# Recognition of a Gordonia DUF4232 protein by a minibinder

An isoleucine on a loop, just past the end of a β-strand, gives this site on the DUF4232 domain-containing protein from Gordonia a hydrophobic landmark. Its partner here is a 68-residue minibinder. All structures and binding effects described are computed predictions, and none has been measured.

Target sequence: MGRRLQAATVLLLAVGAGACSADDSPGAVTVELRSARDSYPAGTAPTLTLAVHNNSDAACAVPKHGIGSLRVVSVHRDGVDVPSTSRAILTIVPAVDAVRAALGDLAPEESQALDVEVGGGTGSPAAIRSHTVAASGGMTATIWPVTERGRYRVTAALEIPPRAARPDRAPLCAPADSASVEFTVE

Starting binder: MRYLDIKIDDDSYRYEIDEDDNAVLISYKVTDPNKPVINLPYDDETIFLIEKLAKYLGAKSLTITVYE

Predicted structure:
Amino acid sequence: MGRRLQAATVLLLAVGAGACSADDSPGAVTVELRSARDSYPAGTAPTLTLAVHNNSDAACAVPKHGIGSLRVVSVHRDGVDVPSTSRAILTIVPAVDAVRAALGDLAPEESQALDVEVGGGTGSPAAIRSHTVAASGGMTATIWPVTERGRYRVTAALEIPPRAARPDRAPLCAPADSASVEFTVE
Amino acid sequence: MRYLDIKIDDDSYRYEIDEDDNAVLISYKVTDPNKPVINLPYDDETIFLIEKLAKYLGAKSLTITVYE
Repeated sequence: MGRRLQAATVLLLAVGAGACSADDSPGAVTVELRSARDSYPAGTAPTLTLAVHNNSDAACAVPKHGIGSLRVVSVHRDGVDVPSTSRAILTIVPAVDAVRAALGDLAPEESQALDVEVGGGTGSPAAIRSHTVAASGGMTATIWPVTERGRYRVTAALEIPPRAARPDRAPLCAPADSASVEFTVE
Repeated sequence: MRYLDIKIDDDSYRYEIDEDDNAVLISYKVTDPNKPVINLPYDDETIFLIEKLAKYLGAKSLTITVYE
């Protein structure tokens, strides 16, 4: 009886020593949300970019485009939620396959920029758009109008659908804490 | 009666657009039998996603036509 307990204790110590490595779940990344301008004229959609930085010591896979993998978490104007519309969309182009095709390896200390999809310009009201892949393989579209003047805060995250992983590439970059940016519409 | 034709490379789809803006599939030709063959909502967001996702998959041609 006592010898089994001592052997288990030795194994636990070996595991504890391995836990000394800094930070790194494989594929650890940080994200930063950027606005091209501090302010935009009313009627102009913002130009927003999510920068994904690989903080780990190994490559991880990230898509070159944000559709299907960049989620806008929230939009606030003057501290109050902007109403959004959300709906499921079925497409004849498989969304997971499109994300998988866009994957590239992100080397340690490299960054990849993903554009936030926006509306505005000719005939379309200014809006922030988010297109995410549902667990079922469908697509969810969420739209926030950003037509009202005020100070906006946008929060976004990288969420790569797990089924997009490719065995011939690095593991997918892990989820990261979300990032926010502020801008005004005047 | 309105119709929607979508051609992505060698794949083609023809829909009839009903009065509620549903695109109901009436004929198709697909090169991969595993590609989804489904009805669509006919709206700007669905067309936008088809265009973007086809581009991301590396489609060399994409044609979308609405006609009567």

That isoleucine, target Ile92, initially lies among binder Ile6, Tyr13, Pro36, Leu40 and Ile50. The binder's helix runs from Glu45, paired with target Arg129, to Tyr56, beside target His65 and Ile67. Every edit is made in the binder, on the best design so far.

## Mutant 1

The mutant p.Ile38Tyr + p.Leu53Met + p.Leu57Phe is a far poorer predicted binder than the start. Loop residue Ile38 originally meets target Leu90 and Thr91, while helical Leu53 and Leu57 share target Val93 and Ala98. The new aromatic rings may crowd these surfaces, but the mutant cannot be placed reliably.

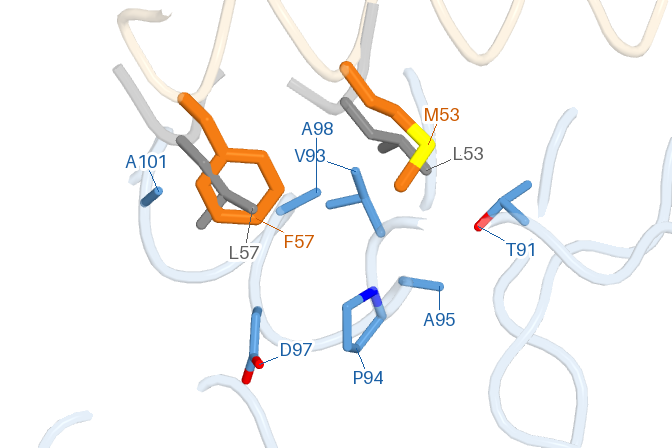
Edits p.Leu53Met + p.Leu57Phe near target Val93 and Ala98, with old side chains gray, new ones orange and target residues blue. Only one of the repeated predictions is pictured each time, with dashes for its possible hydrogen bonds; a bond that most other predictions lack is treated as absent in the text.

## Mutant 2

With p.Tyr15Ala + p.Glu45Pro + p.Leu49Phe, predicted affinity falls sharply, and no dependable complex emerges. Proline cannot reproduce Glu45's salt bridge to target Arg129 or its hydrogen bond to target His131. Phenylalanine also adds bulk where Leu49 meets target Ile89 and Met139, whereas the lost Tyr15 only grazes target Ile92.

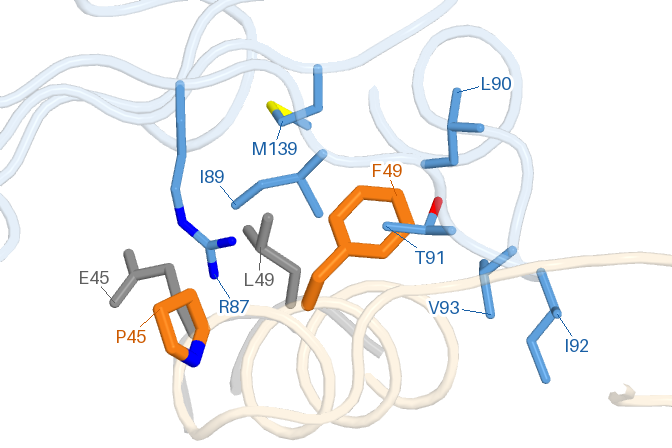
Edits p.Leu49Phe + p.Glu45Pro, overlaid on the earlier pose, near target Ile89 and Met139.

## Mutant 3

The combination p.Tyr13Phe + p.Tyr15His + p.Asp43Ile scores far below the start. It alters both strand tyrosines near target Ile92 and removes the charge that pairs Asp43 with target Arg87. Either change could matter, and the new contacts are uncertain.

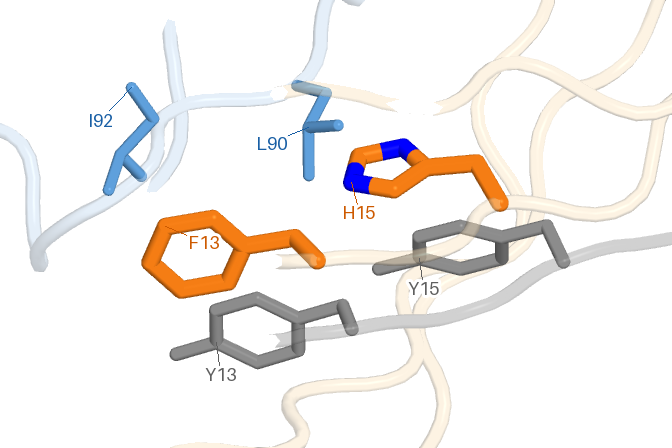
Edits p.Tyr13Phe + p.Tyr15His beside target Leu90 and Ile92.

## Mutant 4

Introducing p.Glu45Ser + p.Phe48Asn + p.Leu49Ala is predicted to be severely damaging. The original helix residues gather around target His131, with Phe48 also reaching target Ile67 and Glu117. Smaller replacements probably surrender buried surface along with the salt bridge to target Arg129, and the binder finds no clear position.

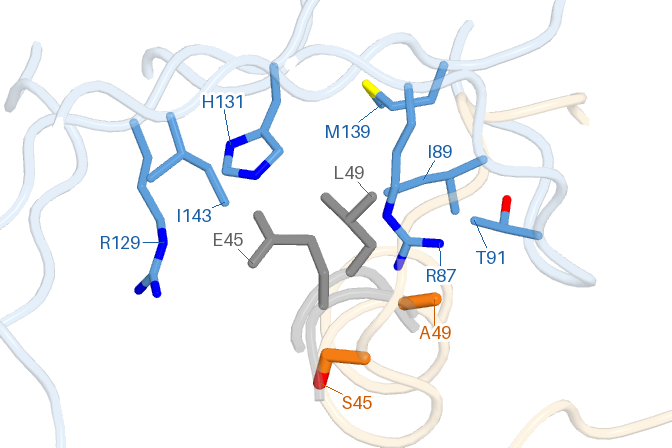
Edits p.Glu45Ser + p.Leu49Ala, overlaid on the earlier pose, near target Arg129 and His131.

## Mutant 5

The mutant p.Asn39Asp + p.Pro41Ala + p.Thr63Glu comes out ahead in the prediction and becomes the best design so far. Among these strand positions, Asp39 gains a faint contact with target Leu90, Ala41 loses proline's faint contact with target Arg87, and position 63 stays off the interface. These small differences do not explain the gain.

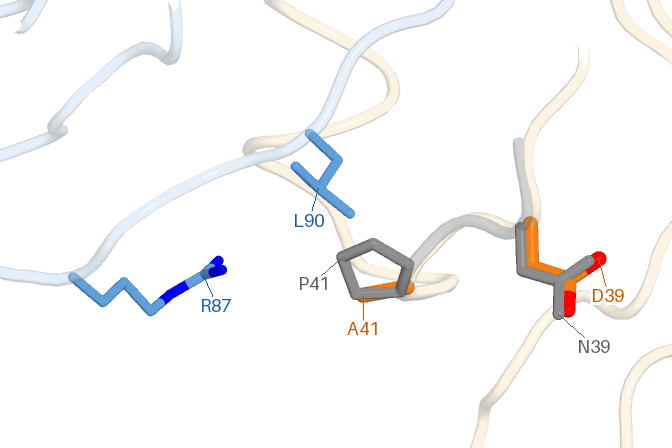
Edits p.Pro41Ala + p.Asn39Asp beside target Arg87 and Leu90.

## Mutant 6

Adding p.Val37Thr + p.Leu40Asp + p.Tyr42Arg gives a much poorer predicted binder than mutant 5, with no trustworthy placement. Beforehand, Leu40 only brushes target Leu90, Thr91 and Ile92, and neither Val37 nor Tyr42 holds a lasting contact, so the old interface offers little explanation.

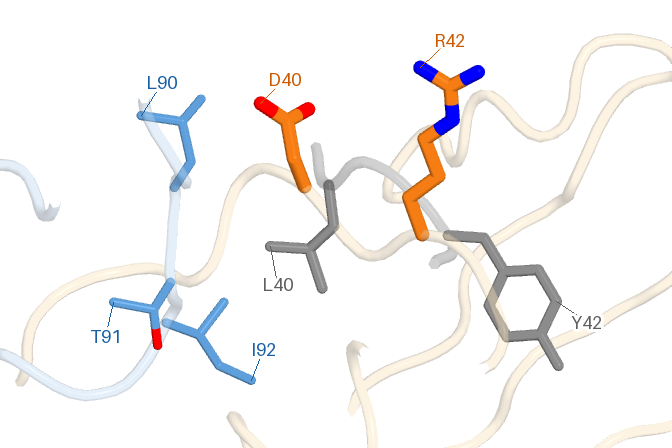
Edits p.Leu40Asp + p.Tyr42Arg, overlaid on the earlier pose, near target Leu90, Thr91 and Ile92.

## Mutant 7

For p.Pro36Leu + p.Val37Thr + p.Leu40Asp, predicted affinity falls steeply. In mutant 5, Pro36 rests against target Ile92. Replacing this rigid residue and making its neighbour polar could reshape the binder's loop, although the modelled complex is too uncertain to show it.

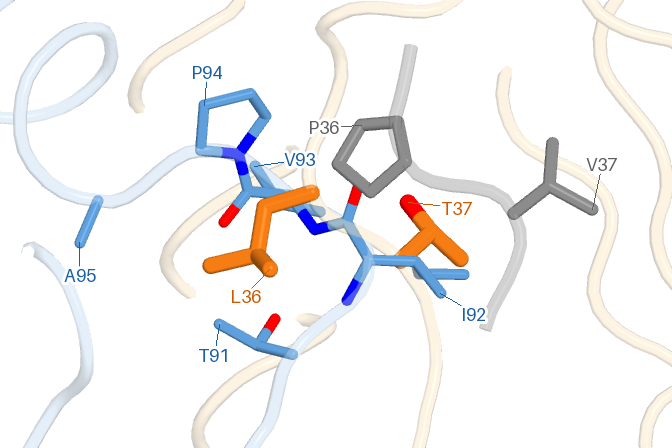
Edits p.Pro36Leu + p.Val37Thr, overlaid on the earlier pose, near target Ile92 and Pro94.

## Mutant 8

The set p.Pro36Leu + p.Val37Thr + p.Tyr42Arg scores far below mutant 5, with its orientation unresolved. Binder Leu40 is retained, so its loss cannot explain every setback in mutants 6 to 8. Their shared edit is p.Val37Thr, in the loop that approaches target Ile92.

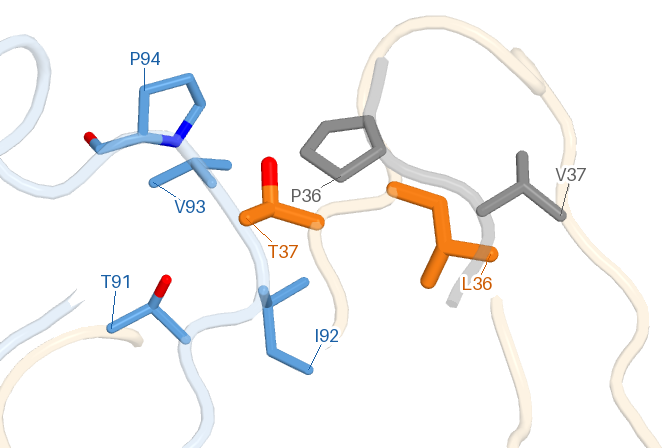
Edits p.Pro36Leu + p.Val37Thr beside target Thr91, Ile92, Val93 and Pro94.

## Mutant 9

With p.Pro36Leu + p.Leu40Asp + p.Tyr42Arg, predicted affinity rises greatly over mutant 5, and this becomes the best design so far.

The binder shifts on the target. Leu36 exchanges proline's contact with target Ile92 for target Thr91, Ala95 and Ala98, whose small side chains suit a projecting leucine. Asp40 forms a backbone hydrogen bond with target Leu90, and unedited Val37 forms another with target Ile92, an arrangement resembling strand pairing. Arg42 lies against target Arg87 despite their like charges. Binder Leu25 and Val37 now contact target Ile92 in place of Ile6 and Tyr13, and binder Asp43 loses its salt bridge.

Each pair of these edits fares badly alongside p.Val37Thr. That suggests the threonine is harmful, though the three edits might instead be needed together.

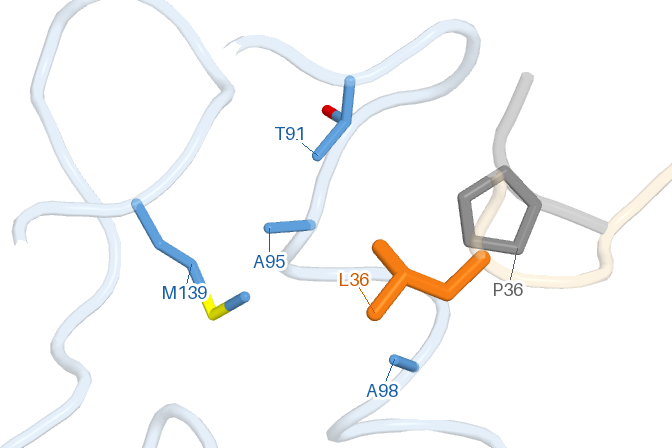
Edit p.Pro36Leu, with the old binder overlaid on the new pose, near target Thr91, Ala95 and Ala98.

## Mutant 10

The mutant p.Val37Thr + p.Asp40Leu + p.Ile47Tyr comes out far behind mutant 9 in the prediction, without a settled binding mode. Threonine puts a hydroxyl where Val37 meets target Ile92, a plausible mismatch. However, Asp40, bonded to target Leu90, also changes, as does the noncontacting helix residue Ile47.

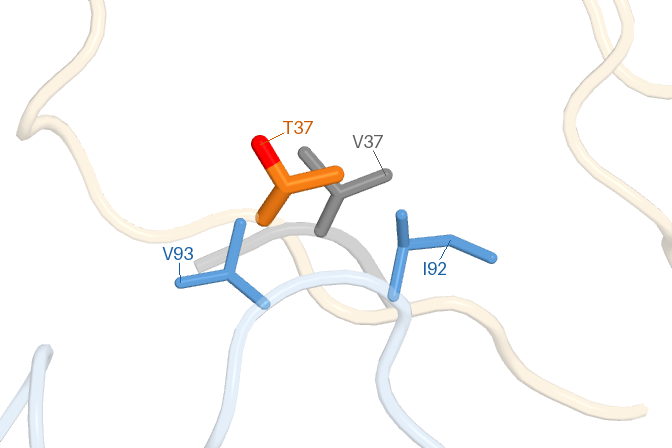
Edit p.Val37Thr beside target Ile92 and Val93.

## Mutant 11

Together, p.Lys52Asn + p.Leu53Lys + p.Tyr56Ser are predicted to be highly damaging. In mutant 9, Leu53 and Tyr56 cover target Ile67, while Lys52 touches target Glu117 and Tyr56 hydrogen-bonds to it. The replacements probably strip away both nonpolar cover and polar complementarity, though their own contacts cannot be established.

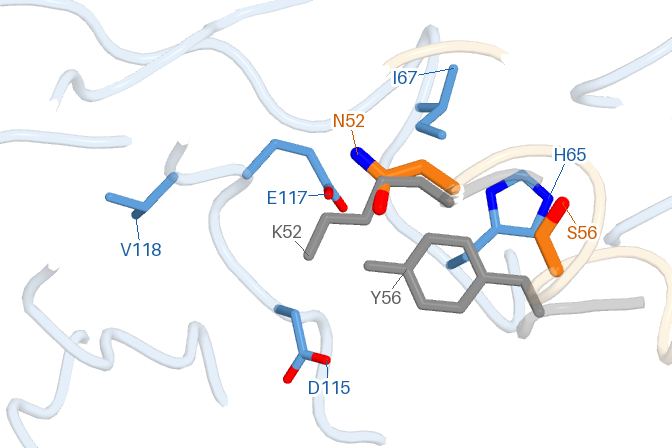
Edits p.Tyr56Ser + p.Lys52Asn, overlaid on the earlier pose, near target His65, Ile67 and Glu117.

## Mutant 12

A design carrying p.Asn34Ile + p.Arg42Tyr + p.Leu53Gln scores far below mutant 9 and lacks a credible docking geometry. Polar glutamine may suit target Ile67 less well than Leu53 does. The mutant also replaces Arg42, against target Arg87, and loop residue Asn34, which skims target Val93 and Asp97.

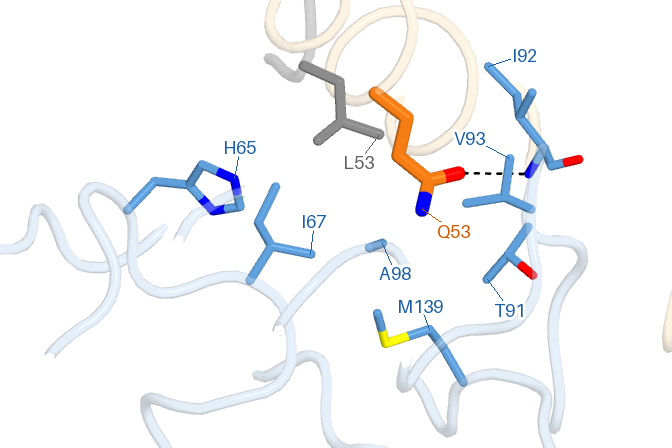
Edit p.Leu53Gln near target His65, Ile67 and Met139.

## Mutant 13

After p.Glu45Asp + p.Phe48Trp + p.Leu49Arg, predicted affinity falls heavily and the interface is undefined. Aspartate keeps the charge of Glu45 but may not reach target Arg129 and His131. Tryptophan enlarges the ring lying against target Val118 and Gly119, and arginine brings charge to Leu49's contact with target Ile67.

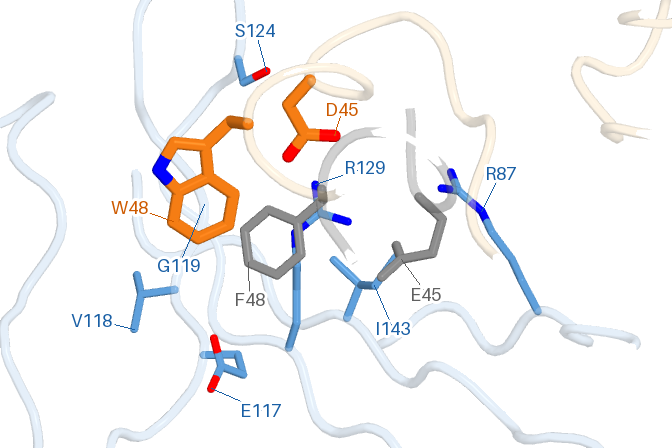
Edits p.Glu45Asp + p.Phe48Trp, overlaid on the earlier pose, near target Gly119 and Arg129.

## Mutant 14

The edits p.Ile38Val + p.Asp39Phe + p.Arg42Thr yield a far poorer predicted binder than mutant 9. The binder shifts, taking position 38 from target Ile89 to target Ile92 and Val93. Phe39 touches target Ile89 and Thr91 but lacks Asp39's backbone hydrogen bond to target Leu90. Thr42 leaves target Arg87, which pairs with binder Asp43 again, and binder Leu36 loses its contacts. A disturbed alignment along the target strand plausibly explains the decline.

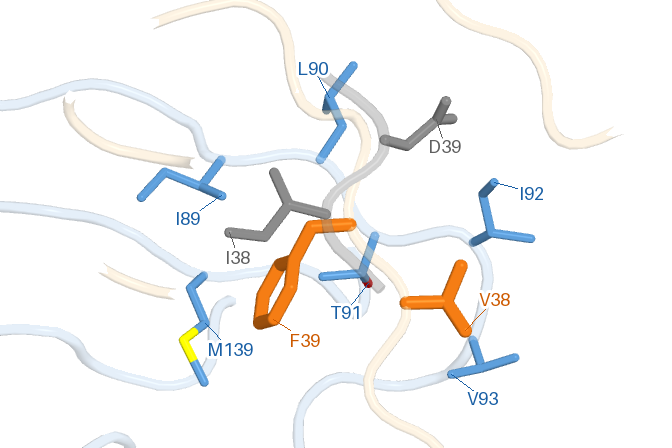
Edits p.Asp39Phe + p.Ile38Val along target Ile89 to Val93.

## Mutant 15

In the prediction, p.Asp39Pro + p.Asp44His + p.Tyr56Arg comes out far behind mutant 9, with no reliable arrangement. Proline removes the backbone NH at a position that pairs with target Leu90. Histidine gives up the negative charge facing target Arg87, and arginine removes the ring against target His65 and Ile67. Any of these could contribute.

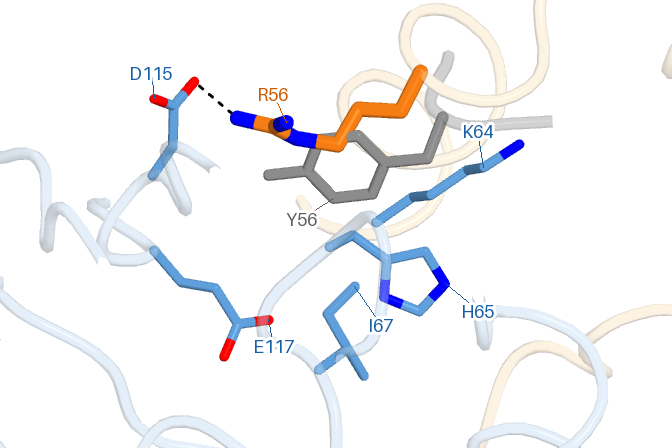
Edit p.Tyr56Arg near target His65, Ile67 and Glu117.

## Mutant 16

The combination p.Leu36Ile + p.Val37Phe + p.Tyr56Arg is predicted to be very damaging relative to mutant 9. Altered branching near target Ala95 and extra bulk at target Ile92 may unseat the binder's loop, while arginine may cover target Ile67 poorly. The mutant's position is too doubtful to distinguish these possibilities.

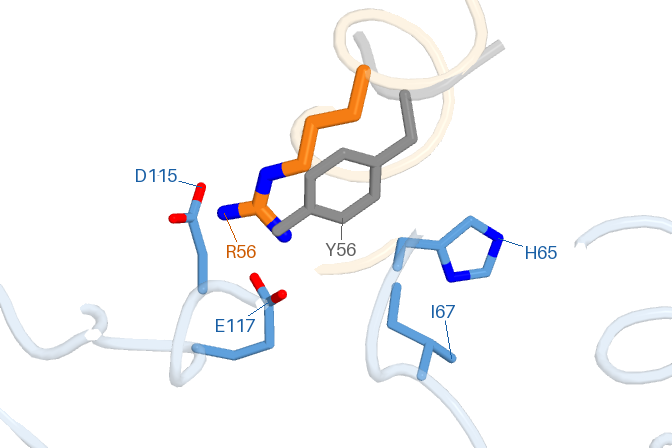
Edit p.Tyr56Arg, overlaid on the earlier pose, near target His65, Ile67 and Asp115.

## Mutant 17

The mutant p.Ile38Val + p.Phe48Asp + p.Lys52Leu scores far below mutant 9. Val38 still touches target Ile89, and Leu52 keeps contact with target Glu117 while adding target Ile67. Asp48 trades phenylalanine's broad contact, spanning target Glu117 to Gly119, Arg129 and His131, for a salt bridge to that arginine. Binder Glu45 meanwhile loses its hold on target Ile89 and His131. The new ion pair apparently cannot repay these losses.

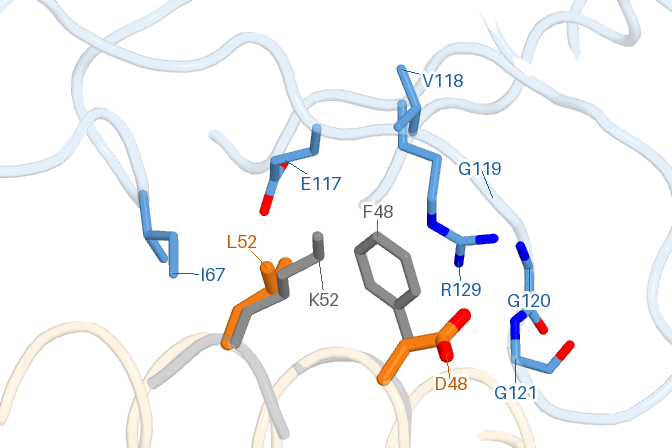
Edits p.Phe48Asp + p.Lys52Leu near target Ile67, Glu117 and Arg129.

## What the target wants

The overall best is mutant 9, a far better predicted binder than the start. It carries p.Pro36Leu + p.Asn39Asp + p.Leu40Asp + p.Pro41Ala + p.Tyr42Arg + p.Thr63Glu, and its interface is modelled with confidence.

Final binder: MRYLDIKIDDDSYRYEIDEDDNAVLISYKVTDPNKLVIDDARDDETIFLIEKLAKYLGAKSLEITVYE

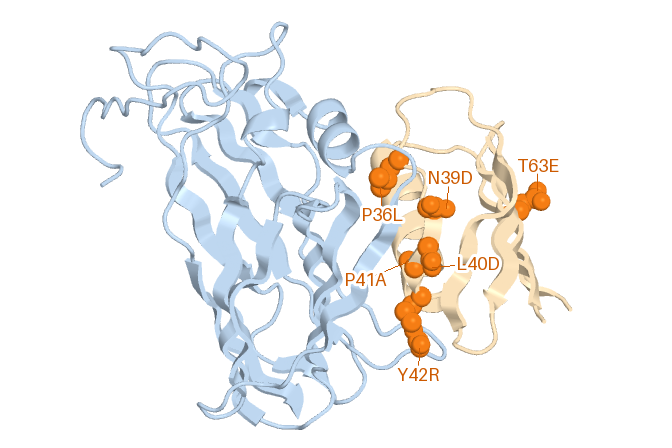
The final complex, with the target pale blue, the binder pale orange and side chains that differ from the start as orange spheres.

The predictions favor a binder segment whose backbone pairs with target Leu90 and Ile92, here through Val37, Asp39 and Asp40. Aliphatic side chains accompany it, with binder Leu36 against target Ala95 and Ala98, and binder Val37 against target Ile92.

On the binder's helix, they favor acidic Asp44 and Glu45 opposite target Arg87 and Arg129, aromatic Phe48 beside target Gly119 and His131, and nonpolar Leu49 and Leu53 over target Ile67. Binder Tyr56 supplies both a ring for target His65 and Ile67 and a hydrogen bond to target Glu117.

Because the edits come in groups, preferences at single positions remain inferences. The predictions disfavor combinations that put threonine or phenylalanine at binder position 37, disturb the backbone pairing at 39, shorten Glu45, or replace the helix's hydrophobic face with small or charged residues.